# Tuning a nanobody against the helices of Skp

A lone tyrosine stands among charged and aliphatic side chains on a helical patch of the bacterial chaperone Skp, the target of this nanobody. Every structure and binding change here is a computational prediction, not an observation.

Target sequence: MRGFMIPLMALLVSACASSGPRVGVIQVKVVMDESPWALGQVEALKKEISSREKILDEKCVEPLKKVEARLQELLDRPDADEEKSSVIMTKRQMYDGCVVMRSQMQDEISRIRDKFISDLMTKISDGAGIVAKRRKLDLVLLHQQQGPVVWSGPRVDITGEVKKLMDTEP

Starting nanobody: QVQLVQSGGGLVQAGGSLRLSCAASVRSSIVLRMGWYRQAPGKQRELVADILSFGTTNYADSGKGRFTISRDNAKNTVYLQMNRLKPEDTAVYYCHADGLSLTNTDAWGQGTQVTVSS

The predicted pose of the binder on its target:
């Protein structure tokens, strides 16, 4: 007797079992294209490149053109062989020194670009952490051209929220 | 961006001649130096000859007197005439161009095999 105790456990288990992991996705291209901070960093990098290119033009390319013009004036003059040899050696030394200068500039630009990428990833990560806490996300992924995310739907897209946080921080 | 397209090369008997050609496929307003390098199996790449604009040339000792570098500035094309070829000239020959640009630094051709049989 007392066989009327219905197991109530089945009713509650069905209601809770369907939740999966909560995922957010950030479209890195949208951040790069639309964030004022990211756009400002890209413009700053362009200015660093442009200023160094101007130095190479002024200190290397234009002086080498002048030396070559002088050498052209000396062509076919048998009485100028010693000056020709001196100008040739000067031109070689100038060119070699300028190759070193360019290499040093490339290293400087590479360090600036690497810092920008590091700072960008930090800002995205910090923003993603805030959004993940607010939305109780279990995982946040980056969508970028050569990354592991092939496709994502709009329901998982947190790009706008993260970008807003990046745009409002000092 | 400078892209270099090489032509010429191949198999030749010792004592023969070959002419290599290298054209810049995108005109740079300034290509200050063009040259030829070679790399034999198991060896480091070495300069063969170079030419600055307006005809200033330099030759490595190994080809001096046998090789002639020339340049057509209007076409941004460099040539290497190789005469009296020896088996030790067998290598992959690479064209190189440089205009001292920060972003479009130097460029290398794809390479061409030169084989000199005895």
């Amino acid at each position: 007797m007392r066989g009327f105790m219905i197991p109530l456990m089945a009713l509650l288990v069905s209601a809770c079992a369907s939740s999966g992991p909560r995922v957010g996705v950030i479209q890195v291209k949208v951040v790069m294209d639309e964030s004022p901070w990211a756009l400002g960093q890209v413009e700053a990098l362009k200015k660093e490149i442009s200023s160094r290119e101007k130095i190479l033009d002024e200190k290397c390319v234009e002086p080498l053109k002048k030396v070559e013009a002088r050498l052209q004036e000396l062509l076919d003059r048998p009485d100028a062989d010693e000056e020709k040899s001196s100008v040739i050696m000067t031109k070689r030394q100038m060119y070699d020194g300028c190759v070193v200068m360019r290499s040093q500039m490339q290293d400087e630009i590479s360090r600036i670009r690497d810092k920008f990428i590091s700072d960008l990833m930090t800002k995205i990560s910090d923003g993603a952490g805030i959004v993940a806490k607010r939305r109780k996300l279990d995982l946040v992924l980056l969508h970028q051209q050569q990354g592991p995310v092939v496709w994502s739907g709009p329901r998982v897209d947190i790009t706008g929220e993260v970008k807003k946080l990046m745009d409002t921080e000092p | 961006q400078v892209q270099l397209v090489q032509s010429g090369g191949g198999l030749v008997q010792a004592g023969g001649s070959l002419r290599l050609s290298c054209a810049a496929s995108v005109r740079s307003s300034i290509v200050l130096r063009m040259g030829w390098y070679r790399q034999a199996p198991g060896k480091q790449r070495e300069l063969v000859a170079d030419i600055l604009s307006f005809g200033t040339t330099n030759y490595a000792d190994s080809g001096k007197g046998r090789f002639t570098i020339s340049r057509d500035n209007a076409k941004n094309t460099v040539y290497l005439q190789m005469n009296r070829l020896k088996p030790e000239d067998t290598a992959v020959y690479y064209c190189h161009a440089d205009g001292l640009s920060l972003t479009n630094t130097d460029a290398w051709g794809q390479g061409t095999q030169v084989t000199v049989s005895s």

Numbering runs sequentially along each chain, with no antibody scheme. All swaps are in the binder, and each variant is compared with the parent sequence, the best design so far.

## The CDR3 and CDR2 contacts

In which direction do T103L and D106K shift affinity?

Result: Downward, by prediction, so the parent stays. In CDR3, Thr103 only grazes Skp's Ile49 and Glu53, and Asp106 has no steady partner. The variant cannot be placed reliably, leaving the cause unclear.

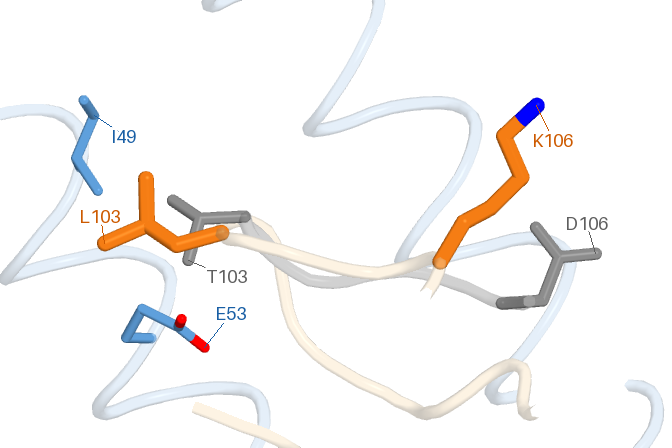
T103L and D106K near Skp's Ile49 and Glu53, with old side chains gray, new ones orange and target residues blue. Each close-up shows one of several predicted models, with close polar atoms joined by dashes; the text counts only contacts that most of the models share.

Could D50E with L100Y boost binding?

Result: No, the pair is predicted to reduce binding, and both swaps are dropped. The parent's Asp50 forms a salt bridge with Skp's Arg92, while its Leu100 rests against Skp's Tyr95, Cys98 and Val99. Either larger replacement might disturb that fit, but no dependable pose shows which.

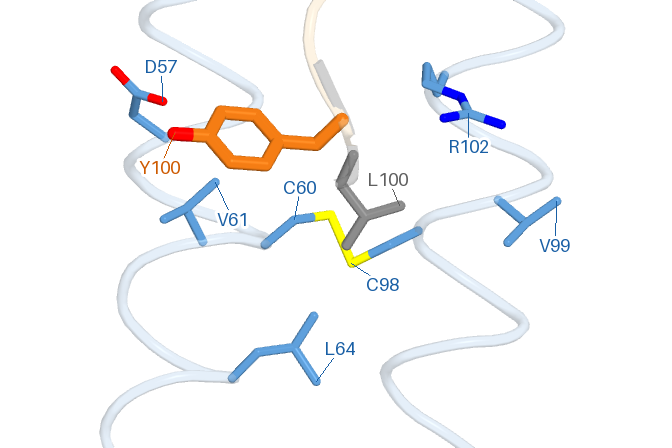
L100Y among Skp's Cys60, Val61, Leu64, Cys98, Val99 and Arg102.

If built, would S53Y beat the parent?

Result: Probably not; it is predicted to fall short and is discarded. Ser53 in CDR2 hydrogen-bonds to Skp's Glu68, and its backbone bonds to Skp's Glu68 and Lys91. The variant's placement is uncertain, but a ring may be too bulky for this close polar contact.

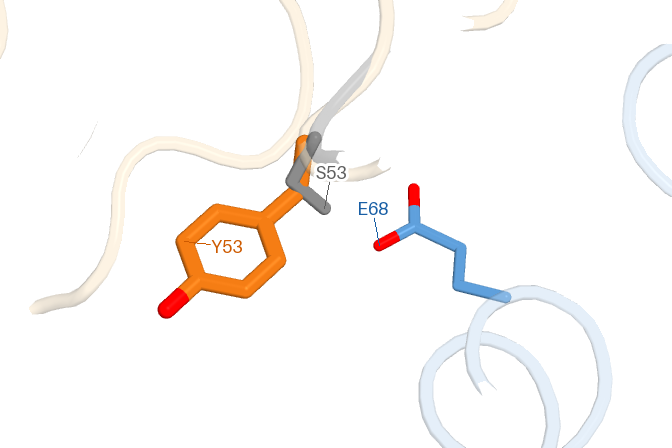
S53Y beside Skp's Glu68, with the variant laid onto the parent's pose.

What do S101R and T103V do to the interaction?

Result: They tighten it in the model, and both carry forward. The binder's Ser101 hydrogen-bonds to Skp's Glu53; arginine lies against that residue and forms salt bridges with it and Skp's Asp57. The binder's Val103 still only brushes the target. Charge pairing is a plausible reason, though neither swap is tested alone.

The pose also shifts. The binder's Ile30, Leu32 and Phe54 gain packing against Skp's Leu64, Tyr95 and Arg92, respectively. Its Arg33 leaves Skp's Tyr95 and the like-charged Arg92, and its Asp50 loses its salt bridge.

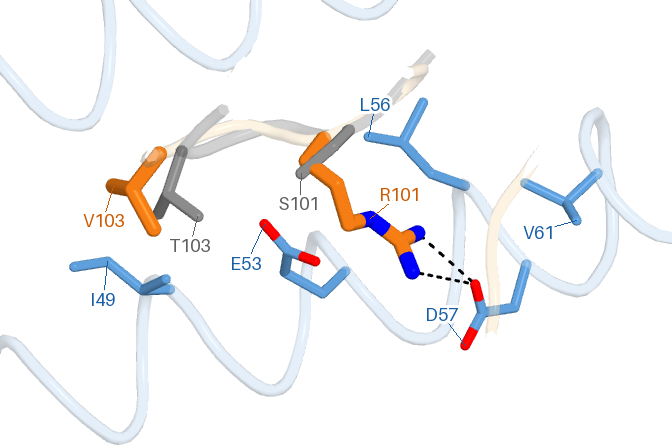
S101R and T103V with Skp's Ile49, Glu53, Leu56, Asp57 and Val61.

## CDR1 and the neighboring loops

Would I30V with L102V help or hurt?

Result: Hurt, the model predicts, so the parent stands. At CDR1 position 30, valine keeps Skp's Lys65 but trades Leu64 for Val61. At CDR3 position 102, it keeps the backbone bonds to Skp's Glu53 and Gln106 and now packs against the latter, but loses Skp's Leu56 and Arg102. Shorter reach at either position could be responsible.

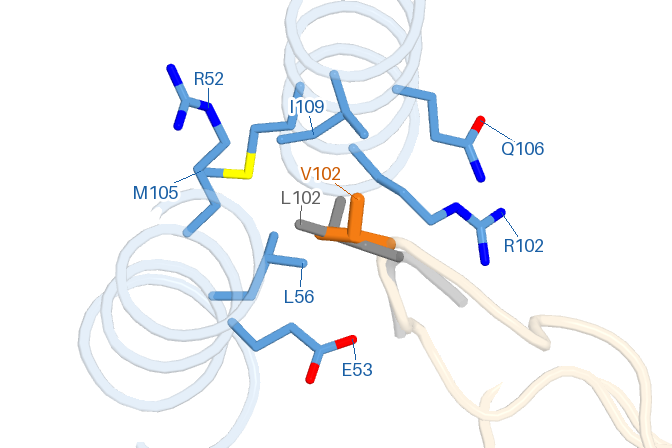
L102V among Skp's Arg52, Glu53, Leu56, Arg102, Met105 and Gln106.

Which way do V31I and D106N move affinity?

Result: Neither way; predicted affinity is about the same, and the parent stays. Neither position holds a steady contact before or after. The binder's Leu32 gains a backbone hydrogen bond to Skp's Tyr95, without evident benefit.

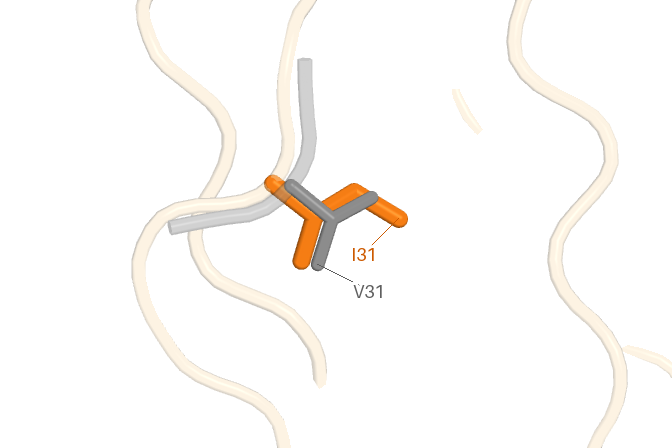
V31I, with no target residue close enough to draw.

Could S29F with S53H strengthen binding?

Result: No, binding is expected to weaken, and neither is kept. The binder's Ser29 skims Skp's Val61 and Lys65, and its Ser53 now skims Skp's Lys91 and Tyr95. Neither replacement finds a steady partner. The pose shifts, bringing the binder's Arg33, Asp98 and Leu100 onto Skp's Tyr95 but undoing the packing that its Ile30, Leu32 and Phe54 had gained. As with S53Y, a ring at 53 may fit poorly, though S29F could contribute.

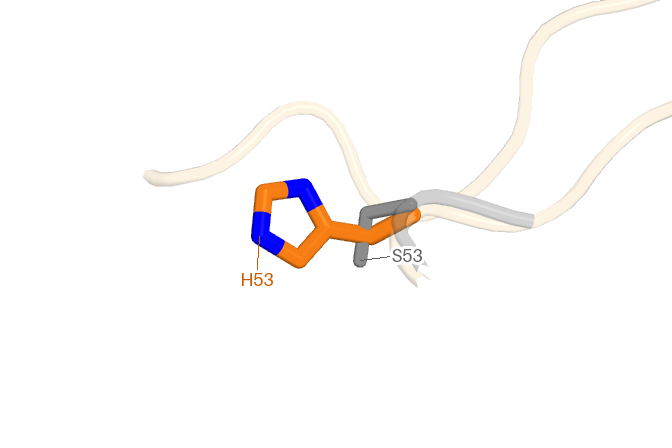
S53H, with the parent laid onto the variant's pose and no target residue close enough to draw.

## CDR2 and the flanks of CDR3

Would a T56D variant outdo the parent?

Result: Probably not; they are predicted to be even, so the parent remains. Thr56 in CDR2 has no steady contact, whereas aspartate forms a salt bridge with Skp's Arg92. The attraction may only repay the cost of shedding water from both charges.

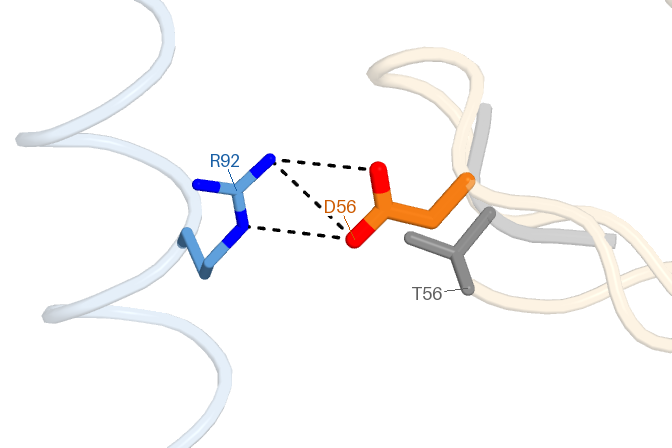
T56D beside Skp's Arg92.

How do L52T and T105S affect the interaction?

Result: They are predicted to tighten it, and both join the parent. The binder's Leu52 has no steady partner in this pose, but threonine settles against Skp's Tyr95. The binder's Thr105 only grazes Skp's Arg102 and Gln106, while serine hydrogen-bonds to that arginine. Meanwhile, the binder's Leu100 loses Skp's Cys98. The smaller side chains may seat better, but the credit cannot be divided.

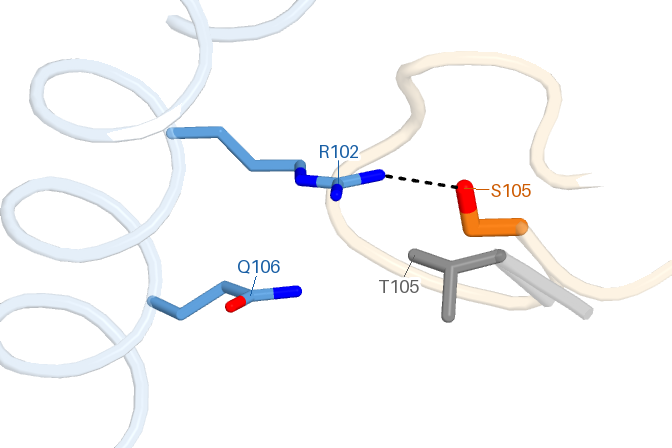
T105S beside Skp's Arg102 and Gln106.

Would T57I with L102V help or hurt binding?

Result: Neither, according to the model, and the parent is retained. CDR2 position 57 makes no steady contact either way. The binder's Val102 again loses Skp's Leu56 and Arg102, but packs against Skp's Gln106 and Ile109. The binder's Leu100 regains Skp's Cys98, and its Val103 adds a backbone bond to Skp's Glu53. Valine's tolerance here casts suspicion on I30V in the earlier pair, although the parent has changed since.

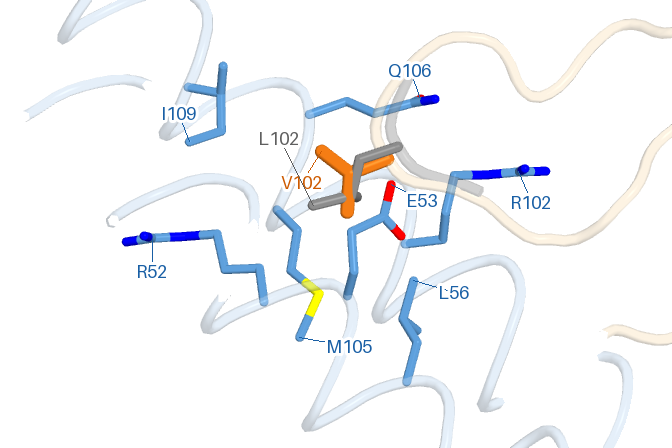
L102V with Skp's Arg52, Glu53, Leu56, Met105, Gln106 and Ile109.

## Along the target's helices

In which direction do S29D and R101K shift affinity?

Result: Downward; computed affinity drops, and both are set aside. The binder's Asp29, like serine, only skims Skp's Val61 and Lys65. Its Lys101 still lies against Skp's Glu53 but forms a salt bridge only with Skp's Asp57. The binder's Leu100 and Val103 gain the same contacts as in the preceding variant. Arginine's broad guanidinium group may span the acids better, though S29D is not ruled out.

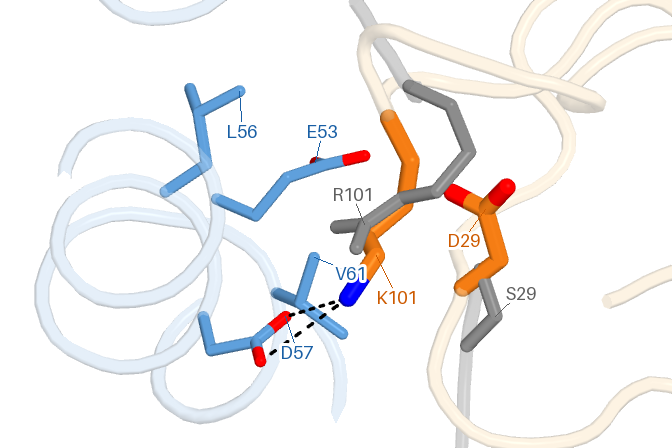
R101K and S29D with Skp's Glu53, Leu56, Asp57 and Val61.

Could L100F with S105P boost binding?

Result: No, modelled binding stays about level, and the parent holds. The binder's Leu100 leans on Skp's Arg102; phenylalanine also reaches Skp's Leu56, Cys60, Val61 and Cys98. Proline, lacking a hydroxyl, gives up the bond from the binder's Ser105 to Skp's Arg102. The effects may cancel, or both may be small.

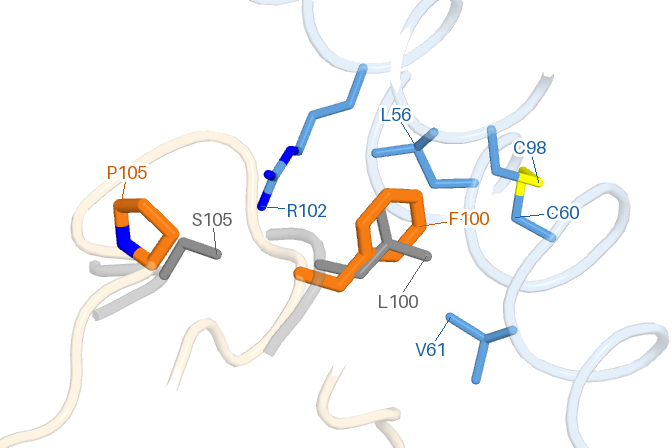
L100F and S105P with Skp's Leu56, Cys60, Val61, Cys98 and Arg102.

If built, would L100H with R101L beat the parent?

Result: Probably not; it is predicted to fall far short and is discarded. No trustworthy pose emerges. Leucine at binder position 101 cannot pair with Skp's Glu53 and Asp57, and histidine at 100 brings polar atoms toward a largely nonpolar patch. Either could be costly.

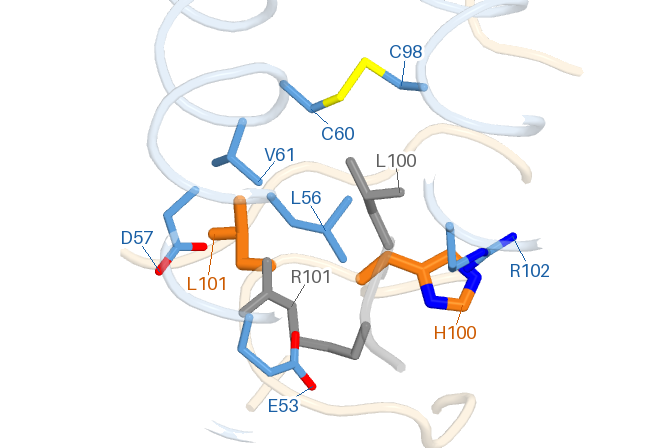
R101L and L100H laid onto the parent's pose, near Skp's Glu53, Leu56, Asp57, Cys60, Cys98 and Arg102.

What do T52S and T56I do to the interaction?

Result: Nothing notable in the model, so the parent stays. Serine at binder position 52 loses threonine's packing against Skp's Tyr95, and isoleucine at 56, like threonine, only grazes Skp's Arg92. The lost contact appears dispensable.

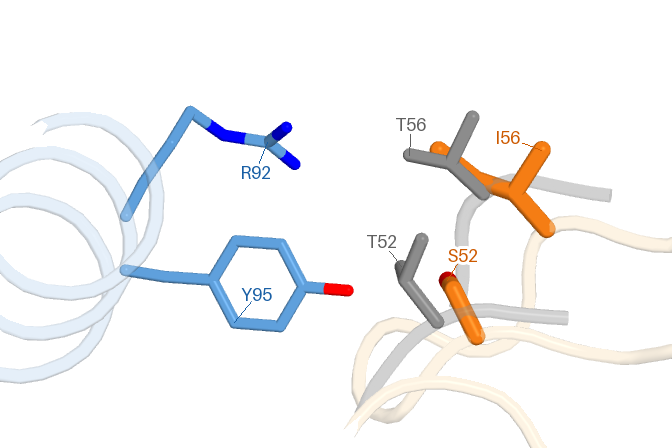
T52S and T56I near Skp's Arg92 and Tyr95.

Would G99L help or hurt?

Result: Help, the model predicts, and it is kept. Gly99 in CDR3 has no steady contact, while leucine hydrogen-bonds to Skp's Arg102 through its backbone. The binder's Leu100 gains packing against Skp's Leu56 and Cys60, and its Arg27 gains a backbone bond to Skp's Lys65. The binder loses Ser53's backbone bond to Skp's Lys91, Asn73's contact with Skp's Glu68, and Ser105's bond to Skp's Arg102. Since the new side chain shows no packing of its own, replacing flexible glycine may work by steadying the loop.

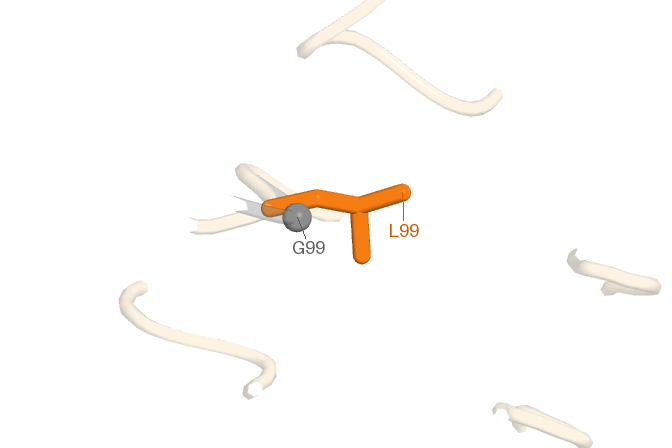
G99L, with no target residue close enough to draw.

## What Skp wants from a binder

The best design carries L52T, G99L, S101R, T103V and T105S. It has a confidently modelled interface and is predicted to bind far better than the start.

Final nanobody: QVQLVQSGGGLVQAGGSLRLSCAASVRSSIVLRMGWYRQAPGKQRELVADITSFGTTNYADSGKGRFTISRDNAKNTVYLQMNRLKPEDTAVYYCHADLLRLVNSDAWGQGTQVTVSS

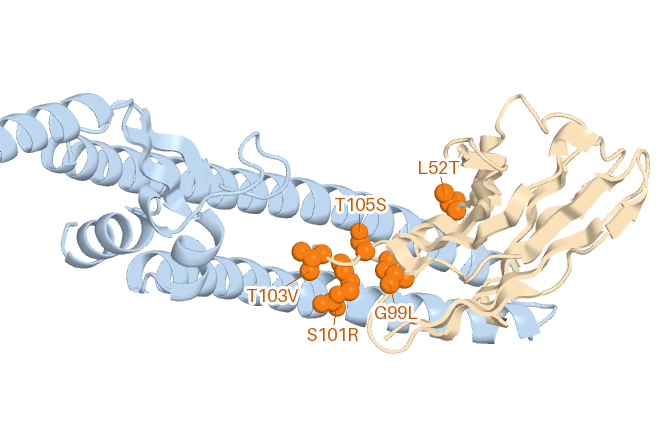
The final complex, with Skp pale blue, the binder pale orange and side chains that differ from the start as orange spheres.

The predictions favor an interface centered on CDR3: Asp98 paired with Skp's Arg102, leucine over glycine at 99, and Arg101 facing Skp's acidic Glu53. Binder position 100 suits leucine or phenylalanine, against Skp's Leu56, Cys60, Val61 and Cys98. Position 102 suits leucine, or sometimes valine, with its backbone bonded to Skp's Glu53 and Gln106.

In the other loops, the model favors keeping the binder's Ile30 against Skp's Leu64, its Leu32 and Phe54 against Skp's Tyr95, and a small serine at 53 bonded to Skp's Lys91. Binder positions 31, 56 and 57 appear tolerant.

The predictions argue against rings at binder position 53 and, less firmly because the swaps come in pairs, against polar rings at 100, replacing Arg101 or shortening Ile30. An added contact, even a salt bridge, does not by itself improve predicted binding.